A minibinder against L-carnitine dehydrogenase

A tryptophan, set beside a methionine and one helical turn from a histidine, marks a surface site on L-carnitine dehydrogenase from Aeoliella. This study follows an 80-residue, four-helix minibinder modelled against that site. The structures, and every gain or loss in binding, come from computation and have not been checked by experiment.

Target sequence: MLLKPSIEQIKQLPHTYEADIPSDYLDEMGHMNVMWYTHLYGQGIRGFLNSVGFDRQYIEEQRCGTFALEKHVRYLSEVRVGENVAVYTRLVDCNGRLYHLMQYLVNETQQKLASTMETVSAHVDLNHRRMAEMPPHLTEAFEATAATHAELDWKSATCGVMGIR

Starting binder sequence: GQEEVVLVLLALLDFLFQNAPMEVGDEFFKRFSKLMKNGPNDDEYRKFLSDFLSDFGSKMSDSVREMYEDFKEDIFELLK

Backbone model:
């Protein structure tokens, strides 16, 4: 049985992106195009990174960025044209080089969990194209966020085969 | 092959979502989606990548733009 957090539990997290579903992005069966999920989750990651100080100024000054190394997605319920959705983001773990996110796509119109995206990503020196240690202030921001999210008393519904340890 | 080009484009899209301002990622996605609906030929891929760099390169940080150019170069090689 797949363990899923409730909408009430998920809303304890910050939402890092939201959008209304445009008609242009549904397939002929009325299902949301897979590329649109990629867009929603991608912007949700950018929103999360902005919130912890991994923003445009950081990237410009440090010439560091991030790459997703592994992704795992689940499609749980339909989303329809005109419905409002939001991406909620949980930082599951981090270690100064890698971080593990769980994202929840909530259909706000129907109050249903529509999809989840689990990601492991690396901090990367863009000049040398190799994994690099975050500076202490960024590591501290990630660690503080992870500690806050770890206080939530529900399981993140990770797939069980991804992680940074 | 055309399959390899699409895979590298998807990697570039993901990179832009993670490392560029939201506006840049959003516009790349919109243009990429439109491109793919029309069944692009090699020149249309080249034009897409070059036009996007021209239009949005200044909105990227220098290091992100350099990575974009490296992705573009890789794709151009695959198209030869």
């Amino acid at each position: 049985m797949l363990l899923k957090p409730s909408i009430e539990q998920i809303k304890q997290l910050p939402h890092t992106y939201e959008a209304d579903i445009p008609s242009d992005y549904l397939d002929e069966m009325g299902h949301m195009n897979v590329m649109w999920y990629t867009h929603l989750y991608g912007q949700g990651i950018r929103g999360f990174l902005n919130s912890v100080g991994f923003d445009r100024q950081y990237i410009e000054e440090q010439r560091c960025g991030t790459f997703a190394l592994e992704k795992h997605v689940r499609y749980l319920s339909e989303v329809r044209v005109g419905e409002n959705v939001a991406v909620y983001t949980r930082l599951v773990d981090c270690n100064g080089r890698l971080y593990h996110l769980m994202q929840y796509l909530v259909n706000e119109t129907q109050q249903k969990l529509a999809s989840t995206m689990e990601t492991v990503s690396a901090h990367v020196d863009l000049n040398h194209r190799r994994m690099a240690e975050m500076p202490p202030h960024l590591t501290e921001a990630f660690e503080a966020t992870a500690a806050t999210h770890a206080e939530l008393d529900w399981k993140s519904a990770t797939c069980g085969v991804m992680g940074i340890r | 092959g055309q399959e390899e080009v699409v895979l590298v484009l998807l990697a570039l899209l993901d990179f832009l979502f993670q490392n560029a301002p939201m506006e840049v990622g959003d516009e790349f996605f919109k243009r990429f989606s439109k491109l793919m609906k029309n069944g692009p030929n090699d020149d249309e891929y080249r034009k897409f990548l070059s036009d996007f760099l021209s239009d949005f390169g200044s909105k990227m940080s220098d290091s992100v733009r350099e990575m974009y150019e490296d992705f573009k170069e890789d794709i151009f090689e695959l198209l030869k």

Step 1 introduces Gln18→Leu, Ala20→Asp and Lys59→Gln into the starting binder. Gln18, in helix 1, lies against target Thr66 and Phe67 and makes a backbone hydrogen bond to target Arg46, which loop residue Ala20 grazes. Lys59, in helix 3, makes a backbone hydrogen bond to target Arg56. Predicted affinity falls, and the starting design remains the current lead. Leu18 keeps the backbone bond and contacts target Ile45 and Thr66, but Asp20 and Gln59 find no lasting partner. Their disengagement may contribute, though the mutations cannot be judged separately.

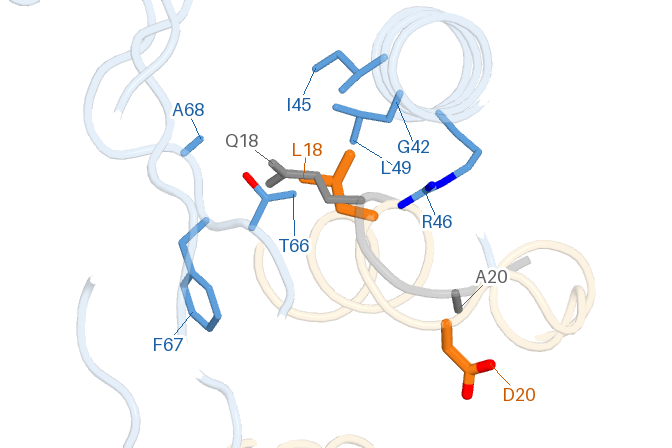
Gln18→Leu and Ala20→Asp near target Ile45, Arg46, Thr66 and Phe67, with old side chains gray, new ones orange and target residues blue. These views use one predicted model apiece and draw its polar contacts as dashes; some don't hold up in repeat predictions, and the text doesn't count them.

Step 2 pairs Met22→Gln in helix 2 with Ser63→Pro in helix 4. Met22 rests on target Gln43 and Arg46, with a backbone hydrogen bond to the former, while Ser63 touches target Arg63 and Leu126. The design is predicted to bind more tightly and becomes the current lead. Gln22 hydrogen-bonds to target Gln43, and Pro63 sits against target Leu126. An amide plausibly suits the target's glutamine, and a nonpolar ring its leucine, but either could account for the gain.

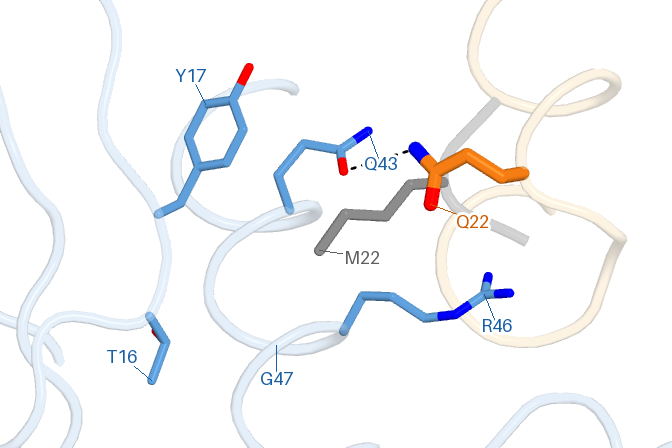
Met22→Gln beside target Gln43, Arg46 and Gly47.

In step 3, helix 2 receives Gln22→Ile and Lys37→Leu, replacing the partner of target Gln43 and a lysine that lies against target Asp24. Computed binding goes down sharply, and both are dropped. Ile22 only brushes target Gln43 and Arg46, and Leu37 holds no stable contact. The likely cost is the removal of polar groups from opposite polar partners.

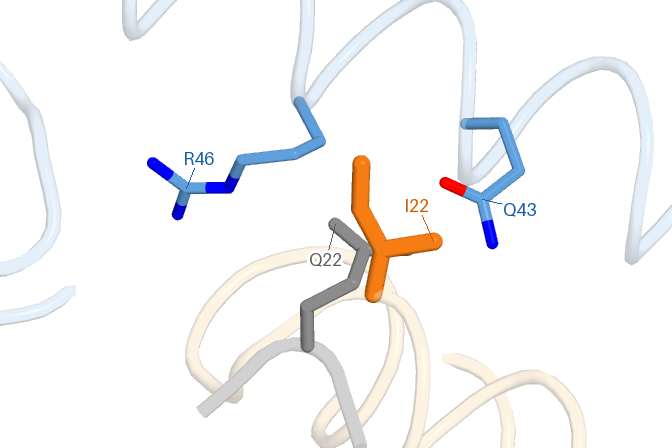
Gln22→Ile with target Gln43 and Arg46.

Step 4 combines Asp26→Thr, Ser61→Tyr and Phe71→Leu. Asp26, in helix 2, hydrogen-bonds to target Gln43; loop residue Ser61 skims target Glu60 and Arg63; and Phe71, in helix 4, has no regular target contact. The variant ranks worse and is set aside. Thr26 preserves the hydrogen bond and Tyr61 spreads over target Arg56, Ile59 and Glu60, but the binder shifts, and helix 1 loses some contacts while gaining others. Accommodating the large ring may be what moves it.

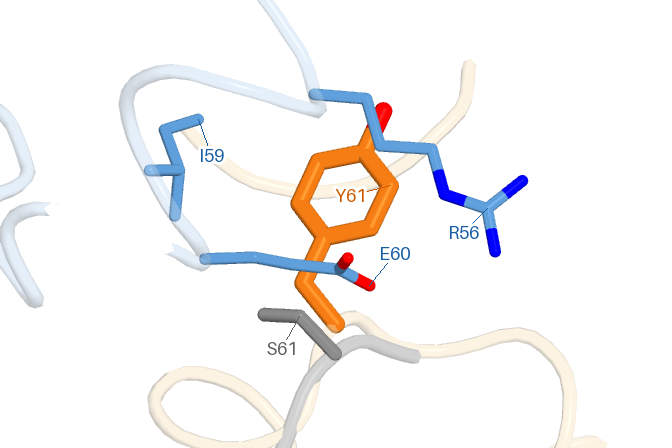
Ser61→Tyr near target Arg56, Ile59 and Glu60, with the old binder laid onto the new pose.

Step 5, Glu66→Asp, shortens a helix 4 side chain that only just reaches target Arg129. Predicted affinity is essentially unchanged, so the current lead keeps Glu66. Aspartate makes the same marginal contact, which suggests that neither acid gains much from the arginine.

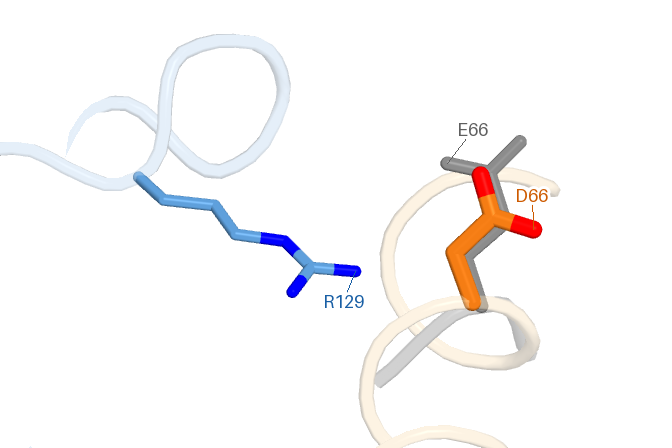
Glu66→Asp beside target Arg129.

Step 6 makes Gln22→Ile alone, again replacing the hydrogen-bond partner of target Gln43. The mutation is predicted to be very harmful and is discarded. Ile22 leans on target Arg46, but its side chain cannot hydrogen-bond. This change is enough to give a drop like that of step 3, probably through loss of the amide and perhaps because a β-branched residue fits poorly here.

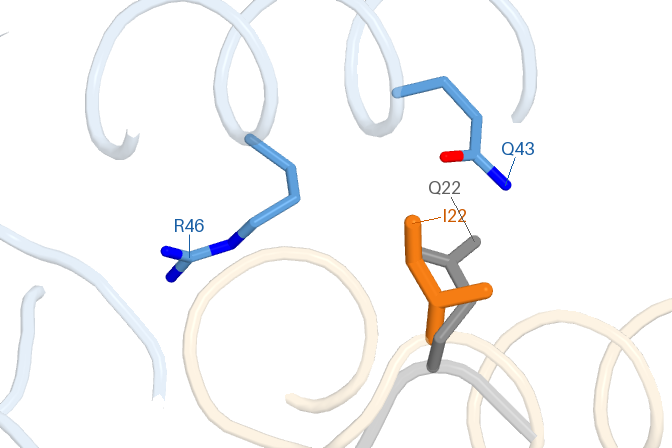
Gln22→Ile facing target Gln43 and Arg46.

Step 7 alters helix 1 with Phe15→Leu, Phe17→Tyr and Asn19→Ile. Phe15 touches target Phe67, Phe17 lies on target His39 and Gln43, and Asn19 hydrogen-bonds to the backbone of target Thr66. The design ranks far worse, and the current lead stands. Leu15 still meets target Phe67, Tyr17 adds a hydrogen bond to target His39, and Ile19 contacts target Gly65, Phe67 and Leu126. Depriving the target's strand backbone of its polar partner is a plausible cause, although the other two mutations may share the blame.

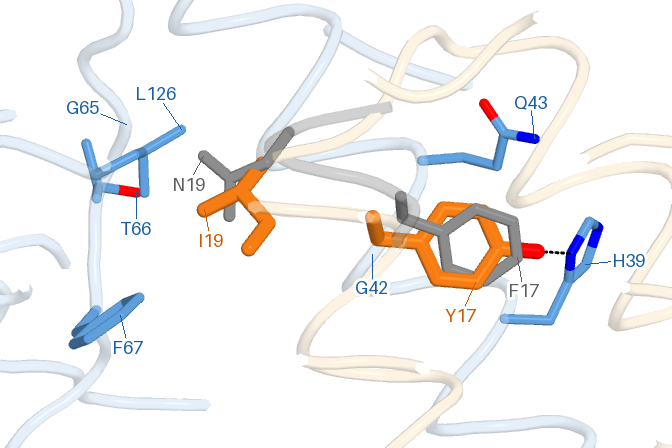
Phe17→Tyr and Asn19→Ile among target His39, Gln43, Gly65, Thr66, Phe67 and Leu126.

Step 8, Phe17→Leu, replaces the ring that lies on target His39 and Gln43. Predicted affinity rises, making this the current lead. Leu17 retains only the histidine contact, so the contacts do not explain the gain. A smaller aliphatic side chain may simply fit more easily against the target helix.

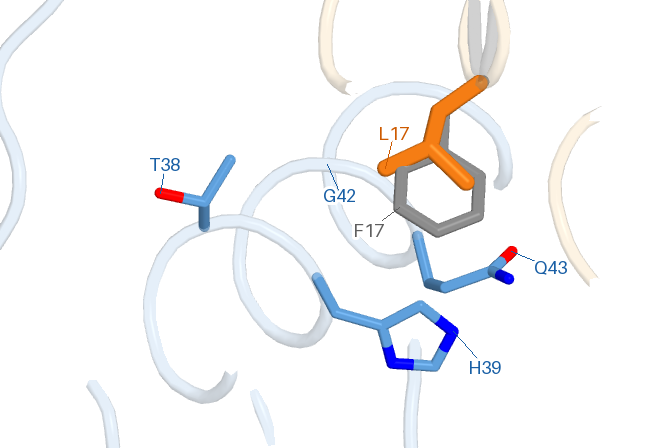
Phe17→Leu against target Thr38, His39, Gly42 and Gln43.

Step 9 joins Phe32→Ser to Glu66→Asn. Phe32, in helix 2, covers target Met35, and Glu66 grazes target Arg129. Computed binding holds about level, and neither is kept. Ser32 hardly reaches the methionine, while Asn66 gains a backbone hydrogen bond to the arginine. Either the ring matters little or the two changes offset each other.

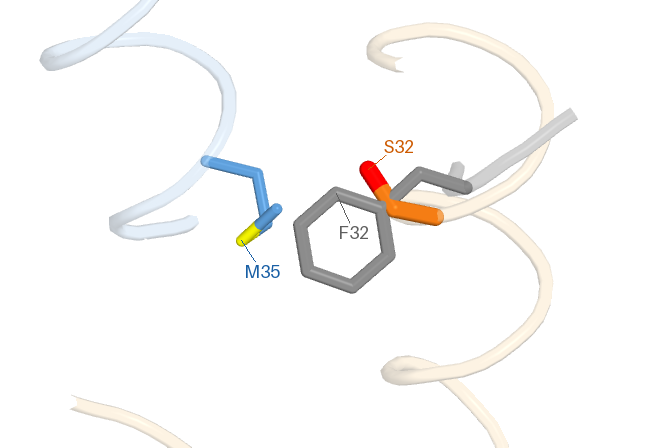
Phe32→Ser next to target Met35.

Step 10 is Ala20→Val, at a loop position with no persistent target contact. The variant is predicted to bind more weakly, so alanine stays. Valine also fails to engage the target, leaving no explanation at the interface; its branching may strain the turn between helices 1 and 2.

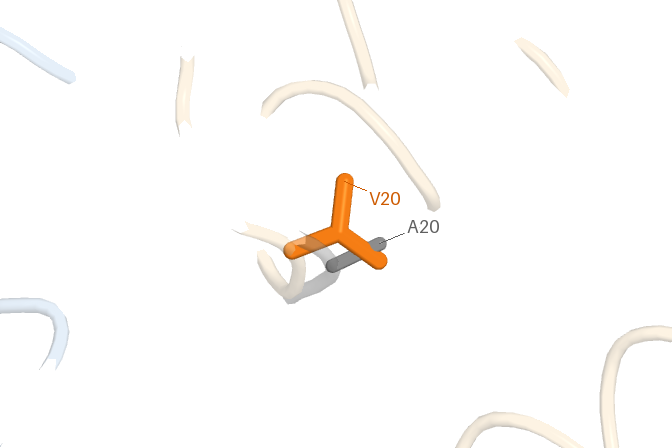
Ala20→Val, with no target residue close enough to be drawn.

In step 11, Ser61→Ile replaces the loop serine that skims target Glu60 and Arg63. The design ranks about the same and is not adopted. Ile61 settles against target Ile59, Glu60 and Arg63, but this extra contact, much of it with charged residues, apparently adds little by itself.

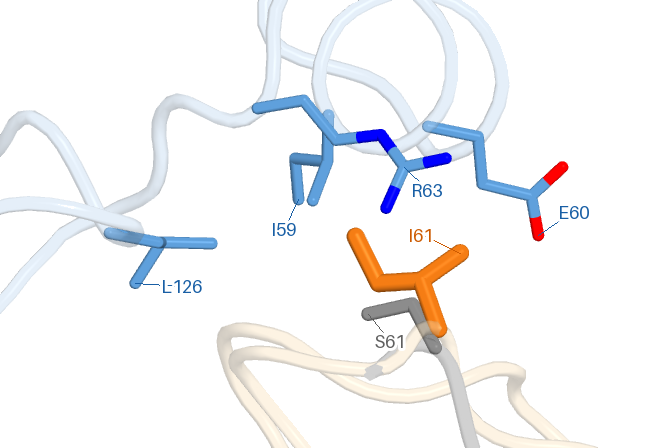
Ser61→Ile near target Ile59, Glu60, Arg63 and Leu126.

Step 12 repeats Ser61→Ile together with Asp14→Glu and Gln18→Thr in helix 1. Asp14 forms a salt bridge with target Lys71, while Gln18 touches target Ile45 and Thr66 and makes backbone-mediated hydrogen bonds with target Gly42 and Arg46. Computed binding goes up, and all three enter the current lead. Glu14 keeps the salt bridge, Thr18 contacts only target Ile45, and Ile61 sits as in step 11. Elsewhere, binder Glu23 gains a salt bridge to target Arg56. Since Ile61 alone is neutral, the gain probably involves one or both helix 1 mutations, perhaps by letting that helix seat better.

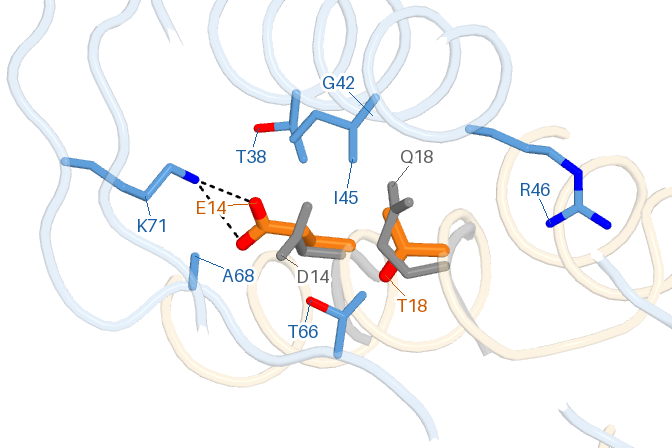
Gln18→Thr and Asp14→Glu among target Gly42, Ile45, Arg46, Thr66 and Lys71.

Step 13 applies Glu66→Asp to this new background, where Glu66 still lies at the fringe of target Arg129. The mutation is predicted to be harmless but of no benefit, and is left out. Asp66 is just as loosely engaged, consistent with a peripheral position.

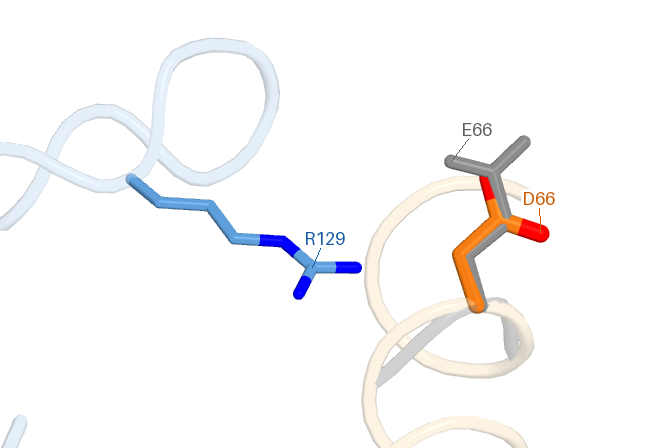
Glu66→Asp with target Arg129.

Step 14 changes helix 2 through Phe29→Tyr, Phe32→Tyr and Met36→Val. All three old residues touch target Met35; Phe29 also meets target Trp36 and His39, and Met36 meets target His31. Predicted affinity scarcely moves, and the current lead is retained. Tyr29 loses the tryptophan, Tyr32 hydrogen-bonds to target His31, and Val36 contacts target His31 and Met32. The patch seems to tolerate these related side chains, though gains and losses could be cancelling.

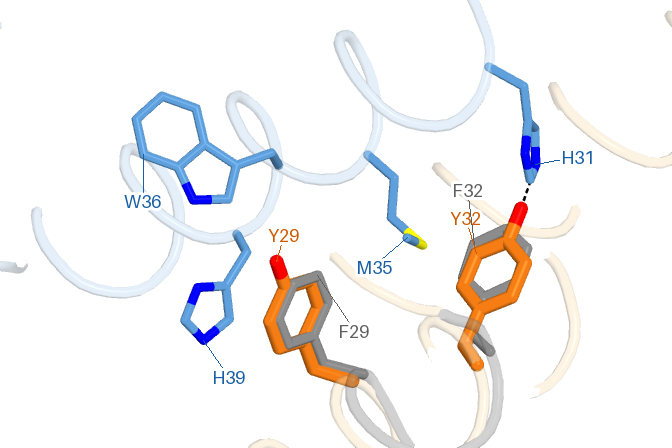
Phe29→Tyr and Phe32→Tyr over target His31, Met35, Trp36 and His39.

Step 15 brings Leu10→Tyr, Phe29→Asn and Pro63→Trp. Leu10, in helix 1, rests on target Val34 and Met35, Phe29 on target Met35, Trp36 and His39, and Pro63 on target Arg63, Leu126 and Asn127. The design is predicted to bind far more weakly and is rejected. Tyr10 keeps its neighbours, but Asn29 makes only a hydrogen bond to target His39, and Trp63 touches only target Leu126. The binder shifts, and its Gln22 and Glu23 lose their polar links to the target. Lost aromatic packing at position 29 and excess bulk at 63 are both plausible causes.

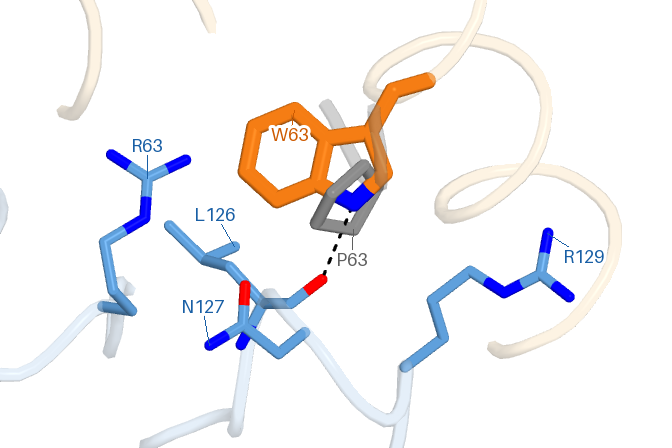
Pro63→Trp near target Arg63, Leu126, Asn127 and Arg129, with the old binder laid onto the new pose.

The best design is that of step 12, carrying Asp14→Glu, Phe17→Leu, Gln18→Thr, Met22→Gln, Ser61→Ile and Ser63→Pro. It ranks far better than the start, and its interface is predicted with confidence.

Final binder sequence: GQEEVVLVLLALLEFLLTNAPQEVGDEFFKRFSKLMKNGPNDDEYRKFLSDFLSDFGSKMIDPVREMYEDFKEDIFELLK

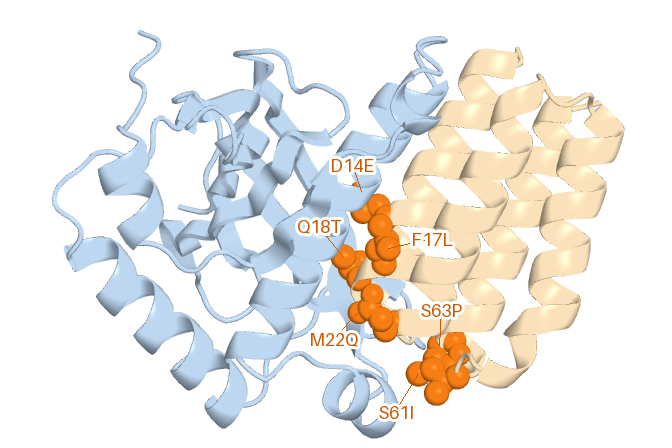
The whole final complex, with the target pale blue, the binder pale orange and side chains that differ from the start as orange spheres.

The predictions favor a binder that combines moderately sized nonpolar side chains with well-placed polar partners. The firmest evidence, from single mutations, supports leucine over phenylalanine at binder position 17, against target His39, and glutamine over isoleucine at 22, opposite target Gln43. In the favored model, binder Leu10 and Phe29 cover the patch around target Met35, Phe15 meets target Phe67, Thr18 meets target Ile45, and Pro63 meets target Leu126. Binder Asn19 bonds to the backbone of target Thr66, and acids at 14, 23 and 70 pair with target Lys71, Arg56 and Arg129, though these contributions are not individually tested.

The predictions disfavor valine at loop position 20 and, less certainly because the mutations come in groups, a nonpolar residue at 19, a small polar one at 29, and large aromatics at 61 or 63. On this surface, added contact alone does not reliably raise predicted affinity, particularly when it comes at the price of a side-chain hydrogen bond at binder position 19 or 22.